What an antibody needs to bind an Fe-S oxidoreductase

The target was an Fe-S oxidoreductase from the TACK group, possibly a single domain of it: MVRGFKYPVDVRFKCVRCALCCRDTASKVRRILLLPEEVGRLSRITGLKPEEFAEPVDGPYPYTHELKKVDGGCIFLRGNECTIYPFRPLVCRFYPFTLRVRGDEYVFEYTDECPGIGRGQVLGRRFYEELFKMFQKWKRLREGW

The starting antibody Fv, numbered sequentially along each chain, was: VH: QVQLQESGPGLVKPSETLSLTCTVSGFSVSDGILHWVRQAPGKGLEWLGVILGDGDTRYNTPFTSRLTISVDTSKNQFSLKLSSVTAADTAVYYCAREGAGFFIHWGQGTLVTVSS VL: EIVLTQSPDFQSVTPKEKVTITCRASQSVRSSLHWYQQKPDQSPKLLIKHASTLQSGIPSRFSGSGSGTDFTLTINSLEAEDAATYYCQQRSDYPITFGQGTKLEIK

In silico complex, binder last:
Amino acid sequence: MVRGFKYPVDVRFKCVRCALCCRDTASKVRRILLLPEEVGRLSRITGLKPEEFAEPVDGPYPYTHELKKVDGGCIFLRGNECTIYPFRPLVCRFYPFTLRVRGDEYVFEYTDECPGIGRGQVLGRRFYEELFKMFQKWKRLREGW
Amino acid sequence: QVQLQESGPGLVKPSETLSLTCTVSGFSVSDGILHWVRQAPGKGLEWLGVILGDGDTRYNTPFTSRLTISVDTSKNQFSLKLSSVTAADTAVYYCAREGAGFFIHWGQGTLVTVSS
Amino acid sequence: EIVLTQSPDFQSVTPKEKVTITCRASQSVRSSLHWYQQKPDQSPKLLIKHASTLQSGIPSRFSGSGSGTDFTLTINSLEAEDAATYYCQQRSDYPITFGQGTKLEIK
């Protein structure tokens, strides 16, 4: 059974490249978790072996690695710019949004932590559909095991 | 095996456009973080610019009006065009691949001389 | 832009000696500083990444240290094959910049 999704209407969002999601803060240690497929893709993009940019982790399933940090920020962060922005991991593509199960439906929520919330154009259904497709691809990989 | 190989004319006349191509093997240009770097004879290294797989570019400030970096995914190549050249643009030109802030793979370099 | 100043510009050295090359940044680059070796008529070769991490395949006589603005490349027991020009490079911010180079020659 394929669940549908709901999303907040009238939300504006545009990444302002502030890099808040890429750094440790006084109250939070950032972990950027990677799927196995993402480890392989980042290795191809950078020419690096996985151990040069990622550490193995014991989950949560289905994640197998997390990105290394340099000086409390993601190894691919330079100034406030992500050098792999077009190739971002799933967790980075979702931020500032999250997907929560609610009864028979998924519900998109967001955090006001991100200063990009409130900027740009109102996000329509197609924006959330693209995020949902990424989630469904990941979910099918889990279930196909 | 990863290889980057520069090609193009070794001699360019002043005021004309310098055009170089980097042929990539061992990975797709659409999956790369790809740079041009040059070195005038007897001098140090100078970064020119970068192109990402989505076509986004960043150029060093002195070159923003004259430099274009582009990709050709069908040939697995990326290229440099530098317009209005002078003798000051005489250099060995390298293409290079970025890892995590450093250049992990370099081409062999090609000398371009700007002369009448 | 971030200016990297290397010292010395040139050094004539005896084999088996310890050699130290410095790189000073005009503003903090944190640990985003990398070192390259370039021999005549060759492209640069990565030696040290992220200030202190030795690149795979590079001899252990090479080491790097520093953070912020002051960085050092050390060759603990110089060999004849180490005669080359050495460059530091930062990627802390655009534009990417290199030091002016340090040429080492063997006496």

All structures and binding outcomes here were predicted by computation, and none was measured.

The first mutant modeled was heavy Ile33Met, and it appeared to impair binding relative to the starting design, which remained the baseline. In CDR-H1, the isoleucine had rested against Ile45 on a target helix. With methionine, the complex could not be placed reliably. A compact, branched side chain may suit that hydrophobic spot better than a long, flexible one.

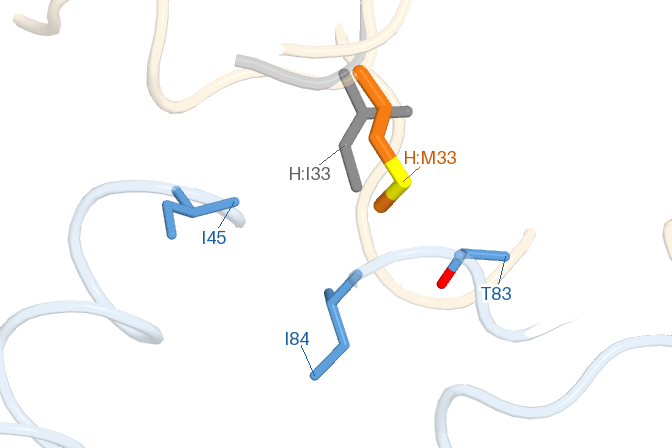
Heavy Ile33Met is overlaid on the earlier pose, with the old side chain in gray, the new one in orange, and target Ile45, Thr83 and Ile84 in blue. Dashes in these pictures mark polar contacts in a single prediction; only those that persist from model to model count as bonds in the text.

According to the prediction, light Arg30Ile bound worse than the baseline. This CDR-L1 arginine had leaned on target Asp71 while sitting near the like-charged target Arg23. Isoleucine removed that possible repulsion but left the binding mode uncertain, so a polar partner for the aspartate may have mattered more. Arginine stayed.

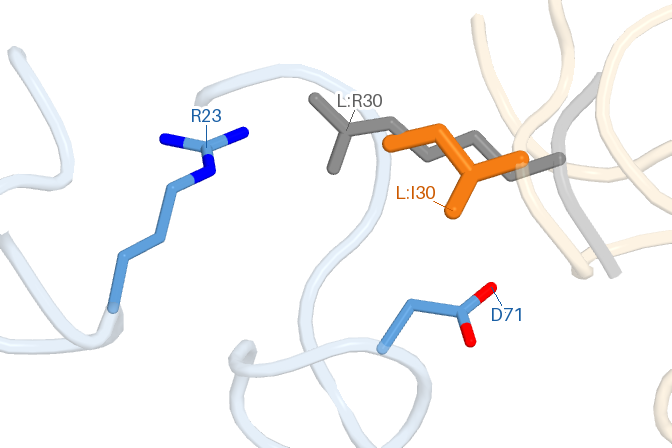
Light Arg30Ile is shown with target Arg23 and Asp71.

Heavy Arg58Tyr against the baseline gave the predicted advantage to the baseline. The CDR-H2 arginine had formed a salt bridge with Glu81 in a target loop, and the mutant yielded no trustworthy structure. The lost bridge was not necessarily the cause, since a rigid aromatic ring might simply have fitted poorly.

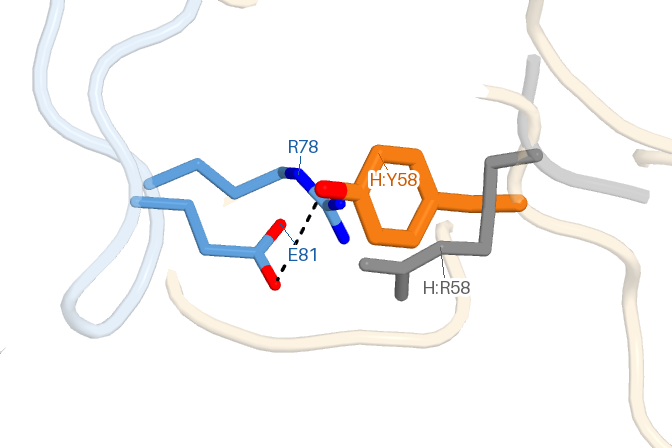
Heavy Arg58Tyr is shown with target Arg78 and Glu81.

With light Tyr94His in place, the antibody was predicted to bind more tightly, and this mutant became the baseline. The CDR-L3 tyrosine had lain against target Glu81, whereas histidine made no lasting contact. Elsewhere, light Arg30 gained a hydrogen bond to the backbone of target Asp71. The benefit may have been indirect, as the contacts at the mutated position did not explain it.

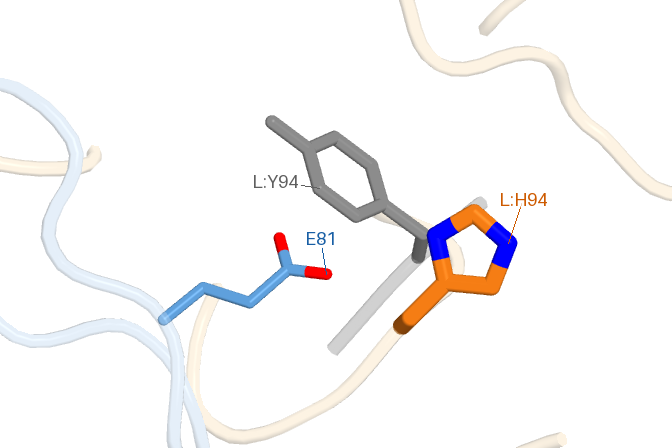
Light Tyr94His is shown with target Glu81.

Relative to the new baseline, heavy Glu98Leu sharply lowered predicted affinity and was dropped. The CDR-H3 glutamate had only grazed target Thr46, Arg78 and Thr83, yet leucine left no dependable arrangement of the complex. Those polar and charged neighbors probably made a poor home for a hydrocarbon side chain.

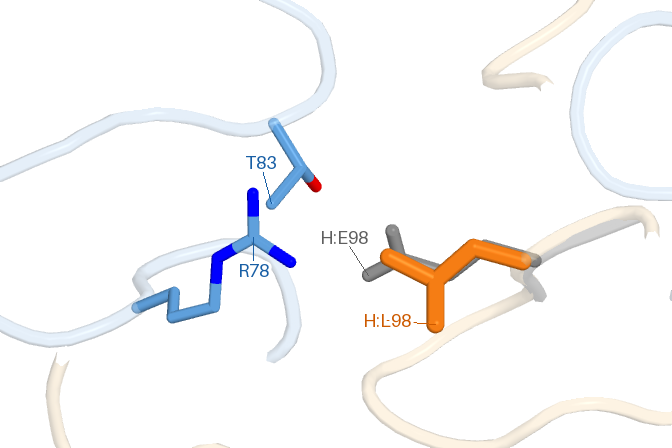
Heavy Glu98Leu is overlaid on the earlier pose beside target Arg78 and Thr83.

Heavy Arg58Ser was modeled next, and it appeared to leave binding about the same. Serine gave up both the packing and the salt bridge with target Glu81 and found no stable replacement. The bridge therefore looked dispensable, which suggested that the earlier trouble lay with tyrosine itself. The baseline kept arginine.

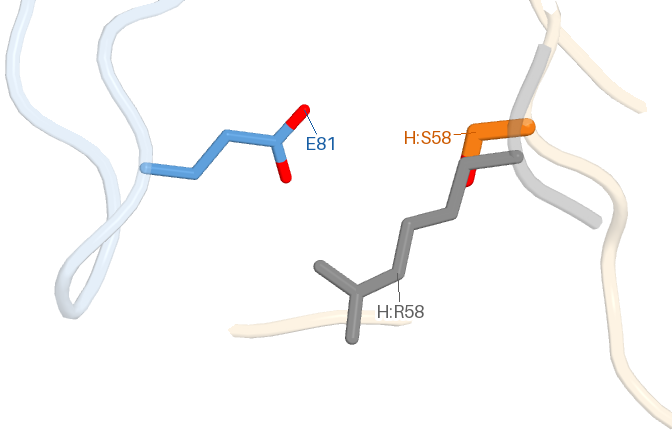
Heavy Arg58Ser is shown with target Glu81.

The prediction had heavy Asp31Glu binding better than the baseline, and the mutation was carried forward. Aspartate in CDR-H1 had touched target Ile45. Glutamate kept that contact and added salt bridges to Arg41 and Arg44 on the same helix. Its extra methylene group probably brought the same negative charge within reach of the arginines.

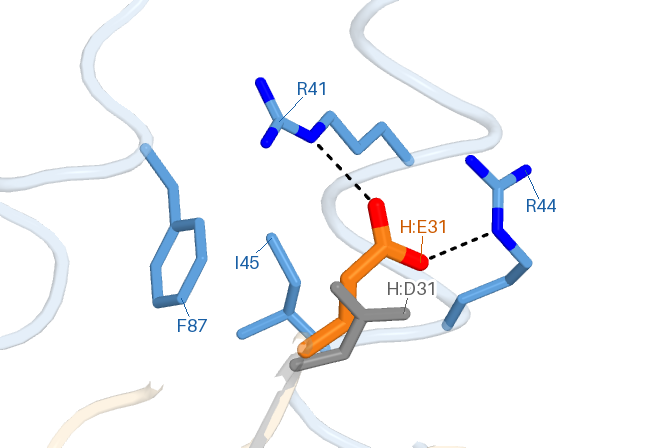
Heavy Asp31Glu is shown with target Arg41, Arg44, Ile45 and Phe87.

Between heavy Ala100Trp and the baseline, computed binding favored the baseline by a wide margin. The CDR-H3 alanine had nestled against target loop residues Ile75 and Phe76, and the tryptophan mutant could not be docked with confidence. Although the patch is hydrophobic, it likely had room for a methyl group and not for an indole ring.

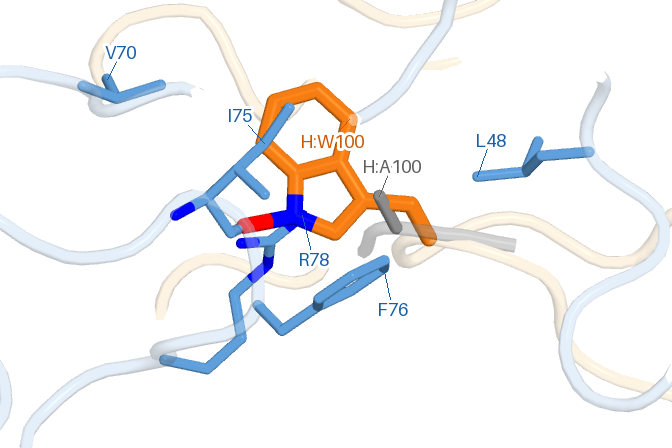
Heavy Ala100Trp is shown with target Leu48, Val70, Ile75, Phe76 and Arg78.

Once heavy Gly53Phe was introduced, the antibody was expected to bind far more loosely, so glycine stayed. This CDR-H2 residue had just brushed target Phe87, and phenylalanine produced no convincing complex. The ring may have crowded the target loop, or the CDR may have needed a backbone shape that glycine adopts more easily.

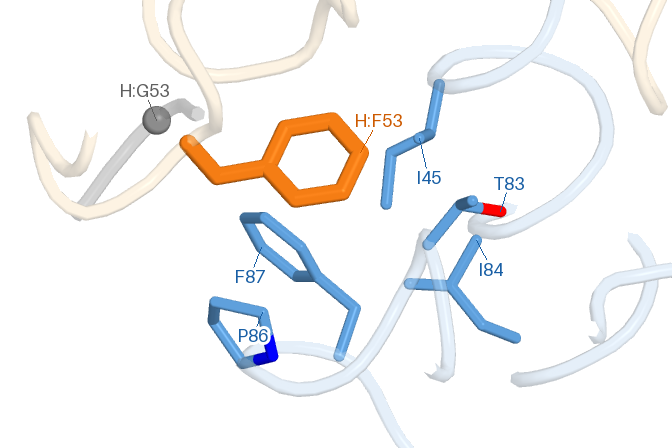
Heavy Gly53Phe is shown with target Ile45, Thr83, Ile84, Pro86 and Phe87.

Compared with the baseline, heavy Ile33Pro greatly reduced modeled affinity and was set aside. Isoleucine's packing against target Ile45 gave way to an unresolved binding mode. Proline restricts the backbone and lacks an amide hydrogen, so it may have distorted CDR-H1. Like methionine, it suggested that being nonpolar was not enough here.

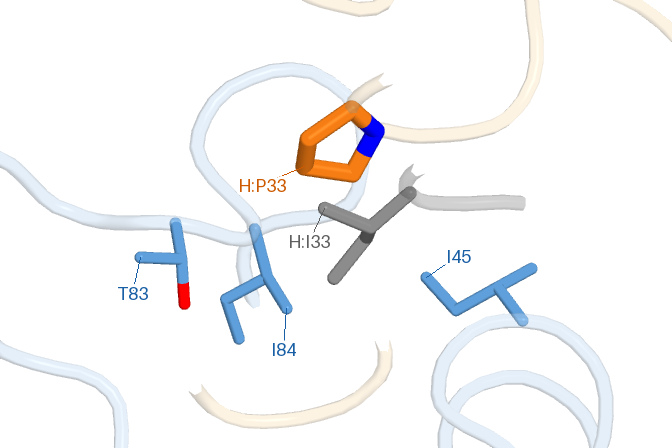
Heavy Ile33Pro is shown with target Ile45, Thr83 and Ile84.

When heavy Arg97Phe was modeled, it appeared to impair binding severely, and the baseline stood. The CDR-H3 arginine had donated a hydrogen bond to the backbone of target Arg44. A phenylalanine side chain cannot do that, which is a plausible reason for the loss, though the mutant's structure was too uncertain to confirm it.

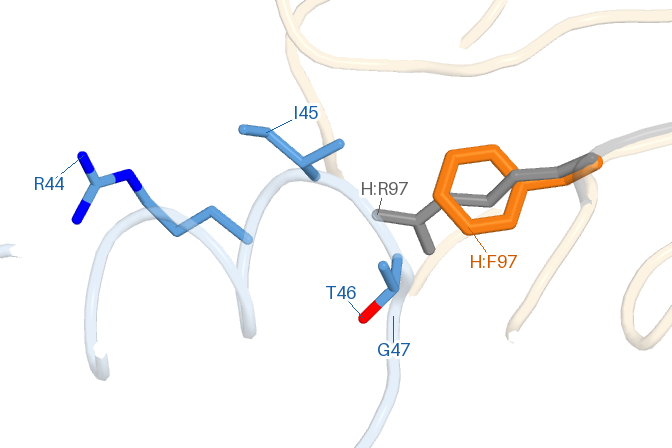
Heavy Arg97Phe is overlaid on the earlier pose beside target Arg44, Ile45, Thr46 and Gly47.

By the prediction, heavy Glu98His bound far worse than the baseline and was discarded. Glutamate had made only glancing contact with target Ile45, Thr46 and Thr83, and histidine gave no reliable fit. With both a polar and a hydrophobic replacement faring badly, the negative charge or shape of glutamate seemed to matter more than its contacts implied.

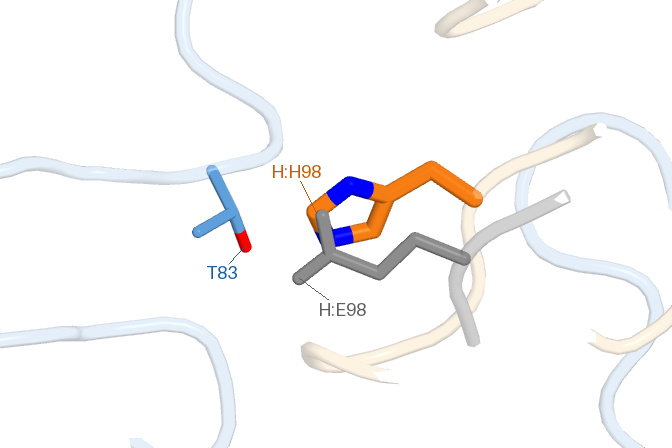
Heavy Glu98His is shown with target Thr83.

Light Arg91Ser against the baseline gave a large predicted advantage to the mutant, which became the baseline. The CDR-L3 arginine had pressed against target Arg78, placing like charges together. Serine engaged that residue through a backbone hydrogen bond, and heavy Glu98 gained a salt bridge to it. Removing a bulky positive neighbor probably freed target Arg78 to pair with the glutamate, so a change in one antibody chain helped the other.

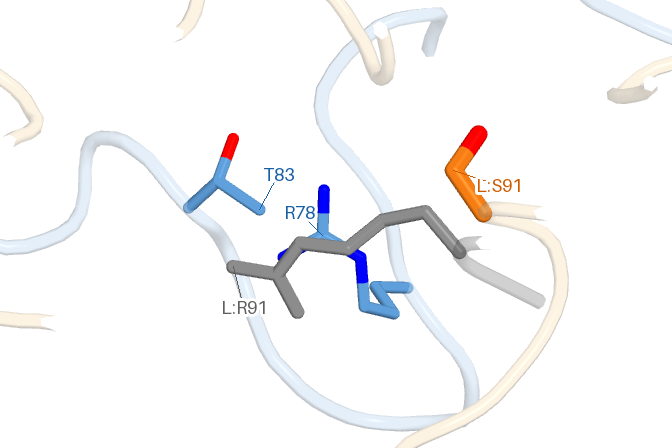
Light Arg91Ser is shown with target Arg78 and Thr83.

With light His94Asn, the antibody was predicted to bind much as before, and histidine was retained. In this baseline the histidine skimmed target Arg78, while asparagine settled more closely against it. The closer contact brought no evident benefit, suggesting that either of these modest polar side chains would serve.

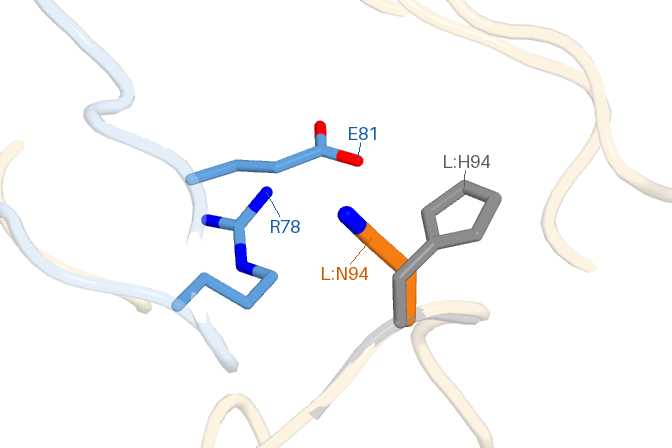
Light His94Asn is shown with target Arg78 and Glu81.

Light Ser91Gly kept computed affinity near the baseline, so serine stayed. Glycine lost the backbone hydrogen bond to target Arg78 and made only faint contact with it. The tie suggested that the earlier gain came mainly from removing arginine, with little owed to serine itself.

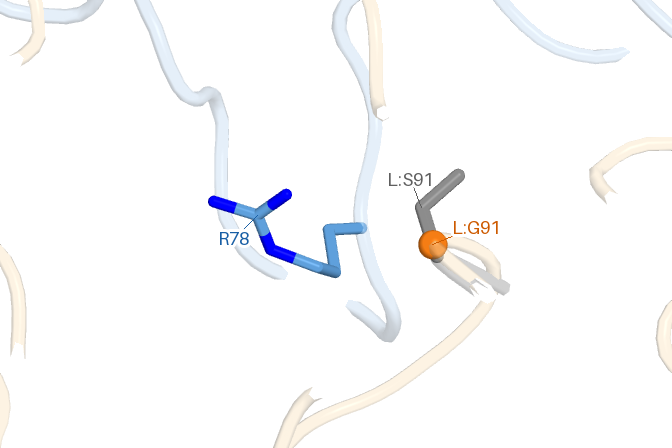
Light Ser91Gly is shown with target Arg78.

The reversal heavy Glu31Asp was also modeled, and it appeared to leave binding essentially unaffected. Aspartate still touched target Ile45 but lost the salt bridges to target Arg41 and Arg44. The contacts did not explain why glutamate helped earlier and made little difference now, though its bridges may have mattered less after the change around target Arg78. Glutamate was kept.

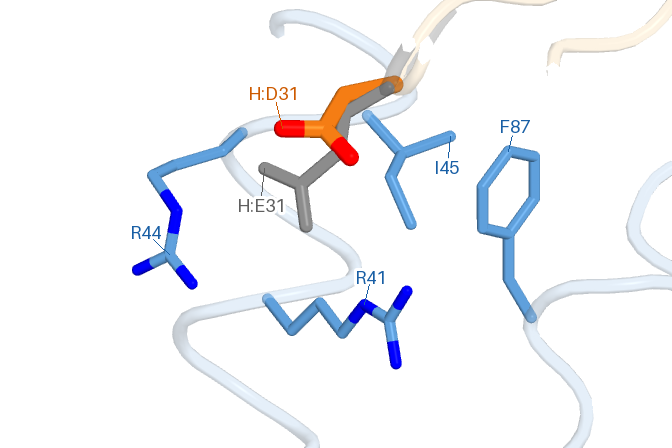
Heavy Glu31Asp is shown with target Arg41, Arg44, Ile45 and Phe87.

The best design overall combined heavy Asp31Glu with light Arg91Ser/Tyr94His. It had a confidently modeled interface and was predicted to bind far better than the start: VH: QVQLQESGPGLVKPSETLSLTCTVSGFSVSEGILHWVRQAPGKGLEWLGVILGDGDTRYNTPFTSRLTISVDTSKNQFSLKLSSVTAADTAVYYCAREGAGFFIHWGQGTLVTVSS VL: EIVLTQSPDFQSVTPKEKVTITCRASQSVRSSLHWYQQKPDQSPKLLIKHASTLQSGIPSRFSGSGSGTDFTLTINSLEAEDAATYYCQQSSDHPITFGQGTKLEIK

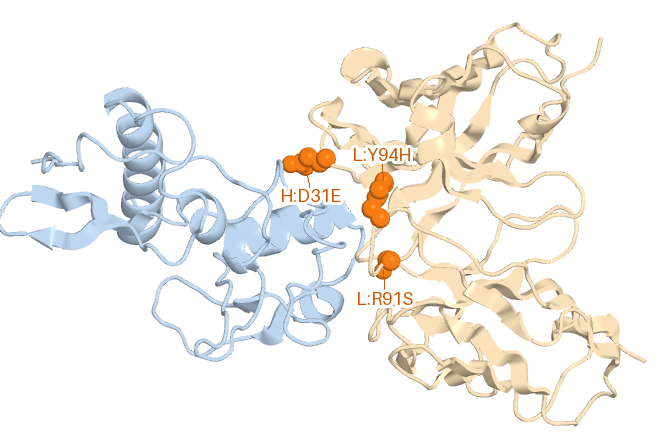
The whole final complex is shown with the target in pale blue, the antibody in pale orange, and the side chains that differ from the start as orange spheres.

The predictions most clearly favored giving target Arg78 room and an acidic partner. That meant a small residue, serine or glycine, at light position 91, with glutamate at heavy position 98. Along the target helix, they favored branched heavy Ile33 against Ile45 and a hydrogen bond donor, heavy Arg97, at the backbone of Arg44. Small heavy Ala100 suited target Ile75 and Phe76, heavy Gly53 suited the spot beside target Phe87, and light Arg30 was preferred to isoleucine next to target Asp71.

Other positions allowed more choice. Histidine or asparagine served at light position 94, and arginine or serine at heavy position 58, while glutamate at heavy position 31 matched or beat aspartate depending on the background. The predictions argued against arginine at light position 91, against giving up the acid at heavy position 98, and against methionine or proline at heavy position 33. They also disfavored large aromatic side chains at heavy positions 53, 58, 97 and 100 and at light position 94.